Q: The target is an ASCH domain-containing protein, or possibly one domain of it, with this sequence: MMTEKKKGLIVREPYATLIVEGEKVWEIRKSRTKIRGEVLIISNGKAIGKAELVDVLGPFSPEELAEHFDKHRAEPEFLKEYSNGKPLYAWVFKNAEKFEKPKEVEMAKGVQIWANVVLKD

The starting binder is a nanobody, numbered sequentially rather than by an antibody scheme: QVQLQESGGGLVQAGGSLRLSCAASGYTISDHGVGWYRQAPGKEREFVAAIFARSFTAYADSVKGRFTISRDNAKNTVYLQMNSLKPEDTAVYYCAAGGFPPPSSNNYWGQGTQVTVSS

Folding the sequences together gives this model.
Amino acid sequence: MMTEKKKGLIVREPYATLIVEGEKVWEIRKSRTKIRGEVLIISNGKAIGKAELVDVLGPFSPEELAEHFDKHRAEPEFLKEYSNGKPLYAWVFKNAEKFEKPKEVEMAKGVQIWANVVLKD
Amino acid sequence: QVQLQESGGGLVQAGGSLRLSCAASGYTISDHGVGWYRQAPGKEREFVAAIFARSFTAYADSVKGRFTISRDNAKNTVYLQMNSLKPEDTAVYYCAAGGFPPPSSNNYWGQGTQVTVSS
Repeated sequence: MMTEKKKGLIVREPYATLIVEGEKVWEIRKSRTKIRGEVLIISNGKAIGKAELVDVLGPFSPEELAEHFDKHRAEPEFLKEYSNGKPLYAWVFKNAEKFEKPKEVEMAKGVQIWANVVLKD
Repeated sequence: QVQLQESGGGLVQAGGSLRLSCAASGYTISDHGVGWYRQAPGKEREFVAAIFARSFTAYADSVKGRFTISRDNAKNTVYLQMNSLKPEDTAVYYCAAGGFPPPSSNNYWGQGTQVTVSS
């Protein structure tokens, strides 16, 4: 195959940078995922690095997540509003790697969480 | 509508200092991590510094010890204090924040403020 599709996780700055730097090992989301293994971290339409999705923990309340700030780096007020009274889940990353420069990707327009991406290198 | 506006850029001699501001409207900036990024002509935009809850901060290696990020929640503003400026710091500086409620695949970005460091 001359082209390989990879899973891309869309993350907002500055949290995307923290993931690829290894400073944020939990990404907090509203649902579980069955996806595991290497994922590209997508920031502003480009792949800025990769990490390995190894586990999904939860359910959590925002109050329970406050005890794990060192893992997720999300603001408590954001978690309360994001939750809107429903449980949250921690997507657990290991082996983060930041690329020396962001890589161009092809992916579907309008995707918000998961993208199937092709690196344009 | 969420808007970020950078200010405080300008021309400064090497060794000088500038303080950049990122003022937000349309949401409370303390609810999200806020980062500073910069882009020099012909180069990729690069991470400079970020501030998060509980006083956690992160800096690019190239600016550690010279730049300090801070936040004033009463003014809904994030600052970047830039000391010991070098010509290599010349760039347009942007602030970025994750939206609330979460937007599509893009962050909120400001329009940028030019910093020019002369030797």

What is the site like?

A: It is mostly helices and loops, where the target's Pro14, Tyr15, Leu18, Phe69 and Phe78 lie among charged residues such as Arg12, Arg73, Glu75 and Glu81. All structures and outcomes here are computed, not measured, and real binding may differ.

Q: Each trial alters the baseline, the best binder so far. Would arginine in place of Phe56, in CDR2, strengthen its grip?

A: No, the predicted grip weakens. Neither version has a reliable pose, so contacts cannot say why.

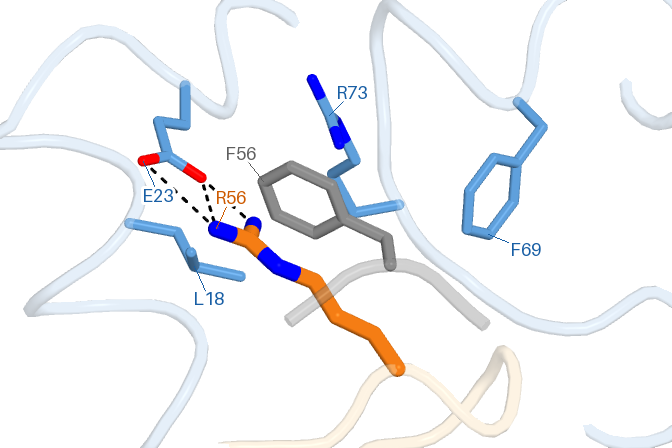
Arginine (orange) in place of Phe56 (gray), with target Leu18, Glu23, Phe69 and Arg73 (blue). Dashes in these pictures mark polar contacts in a single prediction; the discussion ignores those that don't recur across predictions.

Q: Should lysine in place of Phe52, also in CDR2, be avoided?

A: Yes, predicted binding drops. Again, both poses are too uncertain to interpret.

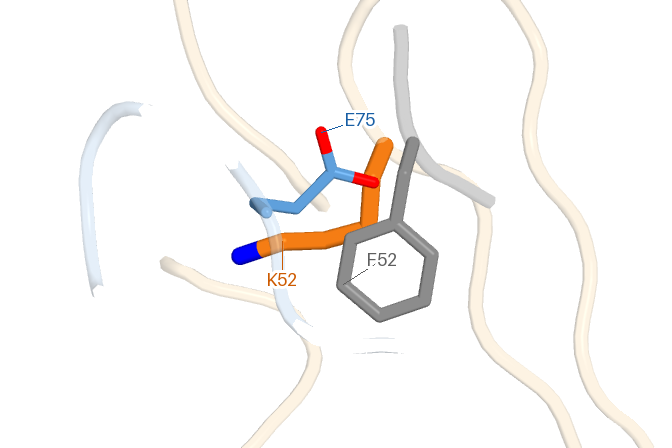
Lysine in place of Phe52, overlaid, with target Glu75.

Q: Tell me whether binding responds to lysine in place of Asp31, serine in place of Ala53 and tyrosine in place of Asn106, one in each CDR.

A: It seems to: predicted binding improves greatly, and this becomes the baseline. A credible pose emerges, with Ser53 hydrogen bonding to target Glu75 through backbone and side chain, while Lys31 and Tyr106 make no lasting contact. A hydroxyl suits a carboxylate, and removing Asp31 may ease repulsion from the site's glutamates, but no replacement can be credited alone.

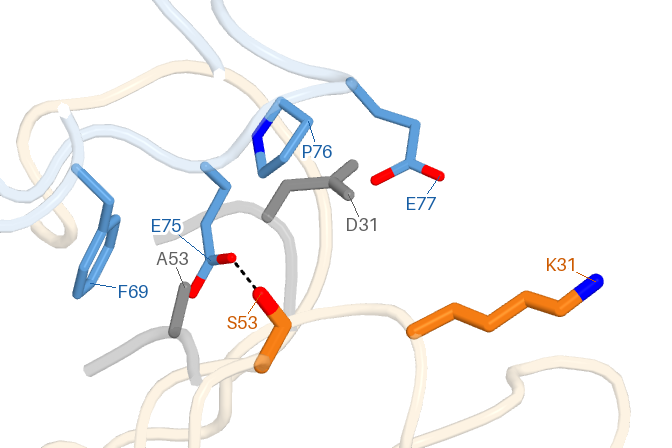
Serine in place of Ala53 and lysine in place of Asp31, with target Phe69, Glu75 and Glu77.

Q: Determine whether binding rises with asparagine in place of Phe52, lysine in place of Ser53 and tyrosine in place of CDR3's Pro102.

A: No, it is predicted to fall sharply. In the baseline, Phe52 rests against target Tyr15, Phe69, Arg73 and Glu75, Ser53 bonds to that glutamate, and Pro102 meets target Arg12. With all three replaced, no dependable pose remains, and their effects cannot be separated.

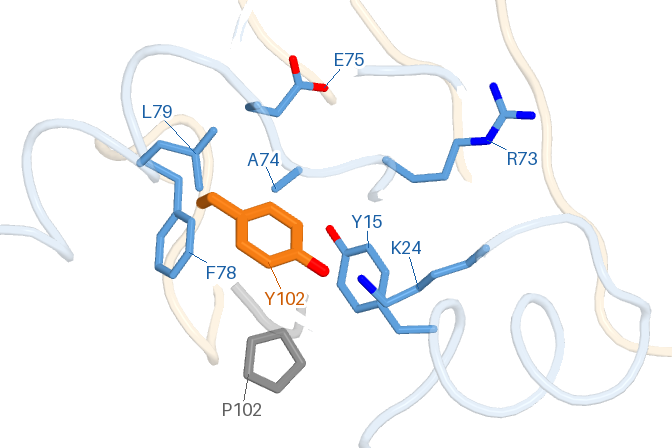
Tyrosine in place of Pro102, overlaid on the earlier pose, with target Tyr15, Glu75 and Phe78.

Q: Comment on whether alanine in place of Ser104, in CDR3, favours binding.

A: It disfavours binding in the prediction. Serine has no stable contact, whereas alanine grazes target Arg12 and the binder's Phe52 gains packing against target Leu18. These contacts do not explain the decline.

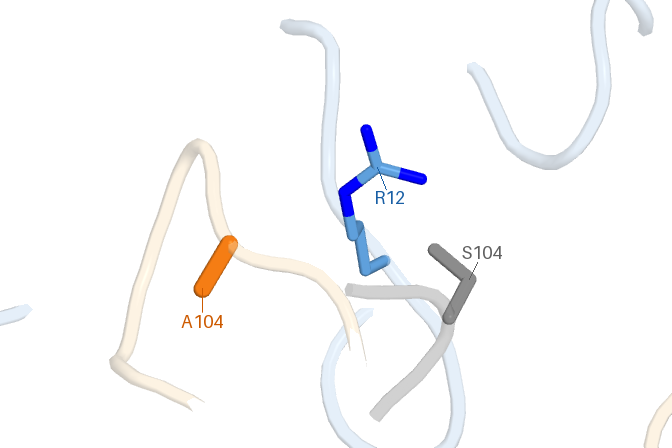
Alanine in place of Ser104, overlaid, with target Arg12.

Q: Should I expect arginine in place of Phe56, aspartate in place of Gly99 and proline in place of Phe100 to leave binding intact, or change it?

A: Expect a large predicted change for the worse, with no trustworthy pose. The two CDR3 residues have no steady partners in the baseline, but Phe56 lies against target Leu18, Phe69 and Arg73. Arginine plausibly fits poorly on a greasy patch beside another positive charge, though it is not isolated here.

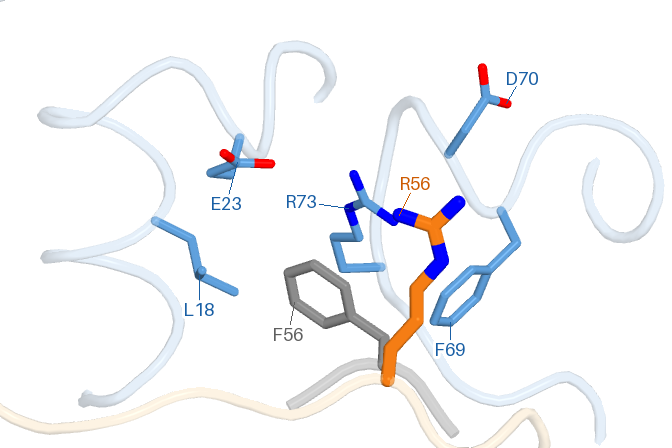
Arginine in place of Phe56, overlaid on the earlier pose, with target Leu18, Phe69 and Arg73.

Q: Would arginine in place of Phe56, proline in place of Phe100 and lysine in place of Pro101 strengthen the grip?

A: No, the modelled grip is far weaker and the pose uncertain. Besides the Phe56 ring, this removes Pro101, which sits against target Tyr15 and Phe78. Two nonpolar contact residues become charged, and either could contribute.

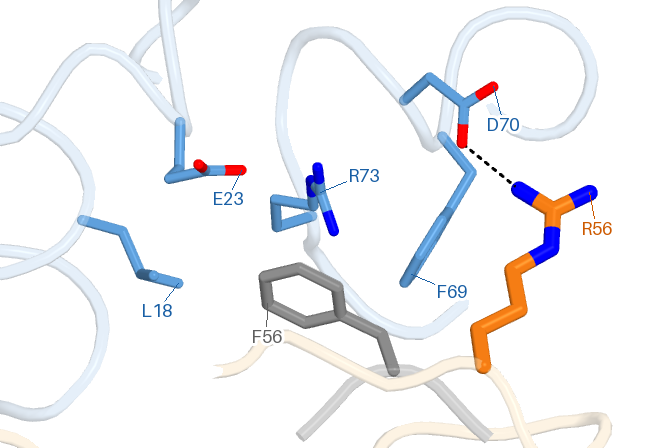
Arginine in place of Phe56, with target Leu18, Phe69, Asp70 and Arg73.

Q: Should I avoid arginine in place of Lys31, lysine in place of Arg54 and threonine in place of Ser105?

A: Not necessarily; the set is predicted to be about neutral, and the baseline stays. Arg31 brushes target Glu75 and Glu77, Lys54 keeps arginine's contact with target Phe69, and Thr105 reaches target Arg12, while Pro101 leaves target Tyr15. These conservative replacements may simply trade minor contacts.

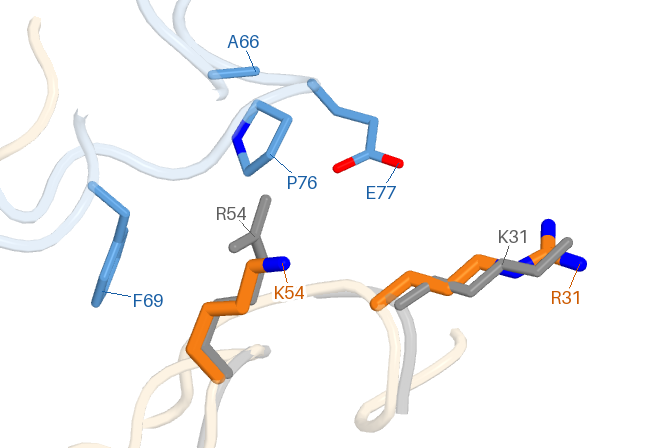
Lysine in place of Arg54 and arginine in place of Lys31, with target Phe69 and Glu77.

Q: Tell me whether aspartate in place of Phe56 affects binding.

A: It seems to: computed binding weakens greatly, and the binder has no clear placement. Aspartate might in principle pair with target Arg73, but it probably cannot cover target Leu18 and Phe69 as the ring does.

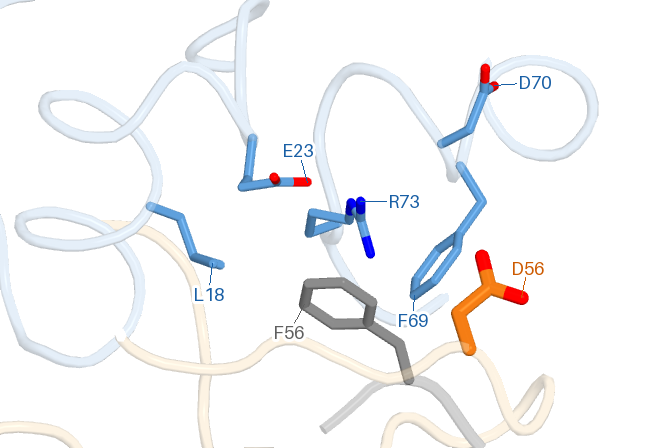
Aspartate in place of Phe56, with target Leu18, Glu23, Phe69, Asp70 and Arg73.

Q: Determine whether binding rises with arginine in place of Ser53.

A: No, predicted binding falls. Arginine keeps the backbone hydrogen bond to target Glu75 and lies along target Phe69, Glu75 and Pro76. However, serine's side-chain bond disappears, and the binder's Arg54 loses touch with target Phe69. A small, well-placed hydroxyl seems more useful here than a bulky opposite charge.

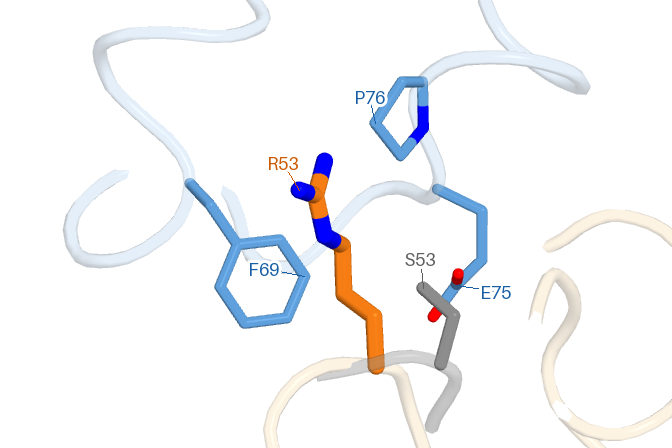
Arginine in place of Ser53, with target Phe69, Glu75 and Pro76.

Q: Comment on whether isoleucine in place of Phe56 favours or disfavours binding.

A: It strongly disfavours modelled binding, leaving the pose unresolved. Isoleucine is hydrophobic too, so the target's Leu18, Phe69 and Arg73 apparently need more, perhaps the reach and flat face of an aromatic ring.

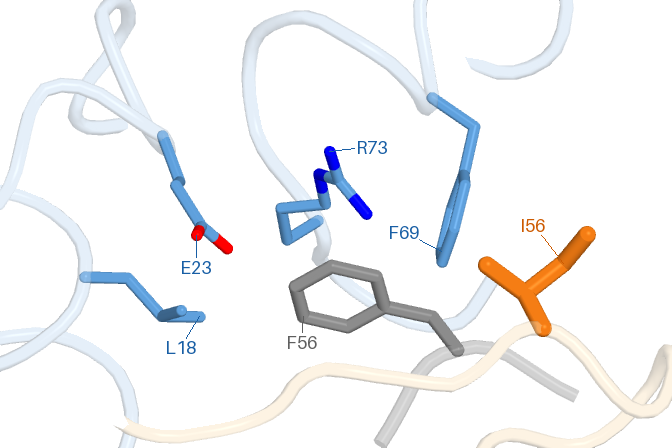
Isoleucine in place of Phe56, with target Leu18, Phe69 and Arg73.

Q: Should I expect binding to change with asparagine in place of Lys31, valine in place of Phe56 and tyrosine in place of Ala58?

A: Yes, much for the worse in the prediction, which finds no convincing pose. Lys31 has no regular contact to lose, but valine is smaller still than isoleucine. Tyrosine may also crowd target Pro14 and Leu18, which Ala58 only skims.

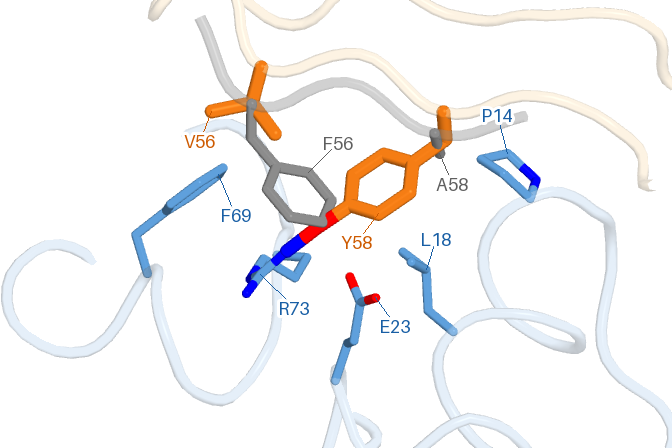
Tyrosine in place of Ala58 and valine in place of Phe56, with target Pro14, Leu18 and Phe69.

Q: Would glutamate in place of Arg54, asparagine in place of Pro101 and aspartate in place of Ser104 strengthen the grip?

A: No, it is expected to weaken. Glu54 still touches target Phe69, and Asn101 keeps target Phe78 but loses Tyr15. Backbone hydrogen bonds appear from Asp104 to target Arg12 and from Gly33 to target Glu75, yet Phe56 parts from target Phe69. Lost packing, or added negative charge near an acidic site, may outweigh those bonds.

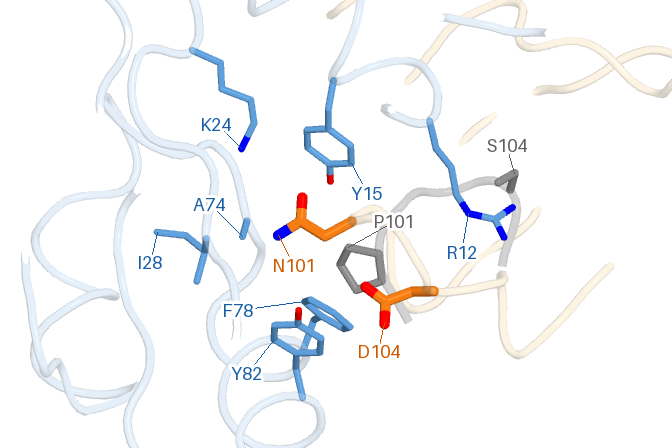
Asparagine in place of Pro101 and aspartate in place of Ser104, with target Arg12, Tyr15 and Phe78.

Q: Should I avoid valine in place of CDR1's Ile29, arginine in place of Phe56 and lysine in place of Pro101?

A: Yes, predicted binding drops steeply, without a settled pose. Ile29 has no consistent target contact, so losing the packing of Phe56 and Pro101 is the likelier cause.

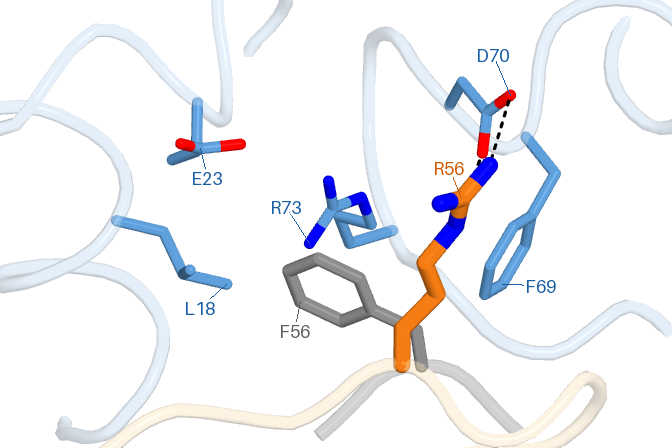
Arginine in place of Phe56, with target Leu18, Glu23, Phe69 and Arg73.

Q: Tell me whether glycine in place of Ser53, arginine in place of Phe56 and aspartate in place of Ser104 affect binding.

A: They seem to: modelled binding is much weaker and the pose doubtful. Ser104 has no firm contact to give up, but CDR2 loses both the hydroxyl that bonds to target Glu75 and the Phe56 ring, probably removing two supports at once.

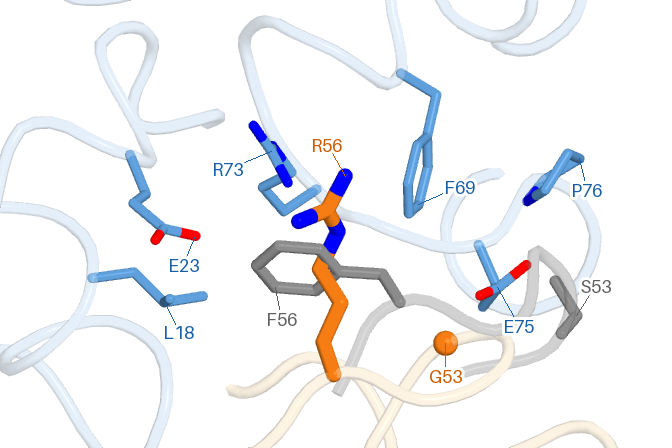
Arginine in place of Phe56 and glycine in place of Ser53, with target Leu18, Phe69 and Glu75.

Q: Determine whether binding rises with proline in place of Phe100 alone.

A: Yes, predicted binding rises, and this becomes the baseline. Phe100 has no persistent contact, whereas proline nestles against target Pro14 and makes a backbone hydrogen bond to target Tyr15. The pose shifts: Ala58 settles on target Pro14 and Ser104 hydrogen bonds to target Glu81, while Pro101 leaves target Tyr15. Proline may stiffen CDR3 in a suitable shape, which suggests that the earlier losses involving it come from the accompanying replacements.

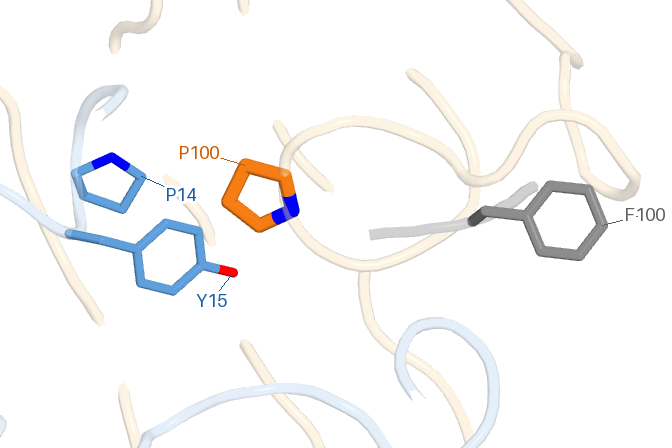
Proline in place of Phe100, overlaid, with target Pro14 and Tyr15.

Q: Which design is best overall?

A: The one carrying Lys31, Ser53, Pro100 and Tyr106. It is predicted to bind far better than the start, with moderate confidence in its interface: QVQLQESGGGLVQAGGSLRLSCAASGYTISKHGVGWYRQAPGKEREFVAAIFSRSFTAYADSVKGRFTISRDNAKNTVYLQMNSLKPEDTAVYYCAAGGPPPPSSYNYWGQGTQVTVSS

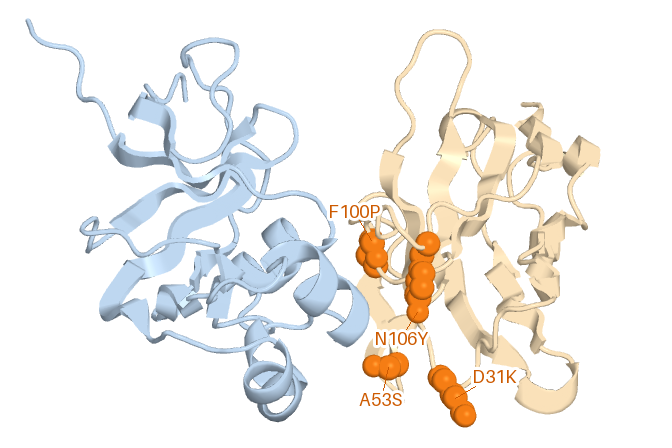
The final complex, with the target pale blue, the binder pale orange and the replaced side chains as orange spheres.

Q: What does this target want from a binder?

A: In CDR2, the predictions favour aromatic rings around a small hydrogen-bonding residue: Phe56 on target Leu18, Phe69 and Arg73, Phe52 on target Tyr15, Phe69 and Glu75, and Ser53 bonded to that glutamate. In CDR3, they favour compact prolines at 100 and 101 against target Pro14 and Arg12, serines at 104 and 105 bonded to target Glu81, and Tyr106 against target Glu77.

Positions that no trial varies also take part. The binder's His32 bonds to target Glu77, and in its framework Phe47 covers target Pro14, while Asp61 and Lys64 form salt bridges with target Lys98 and Glu21 respectively, each near a like charge too.

The predictions argue most clearly against charged or branched aliphatic residues at binder position 56, and also against lysine at 52, arginine at 53 and alanine at 104.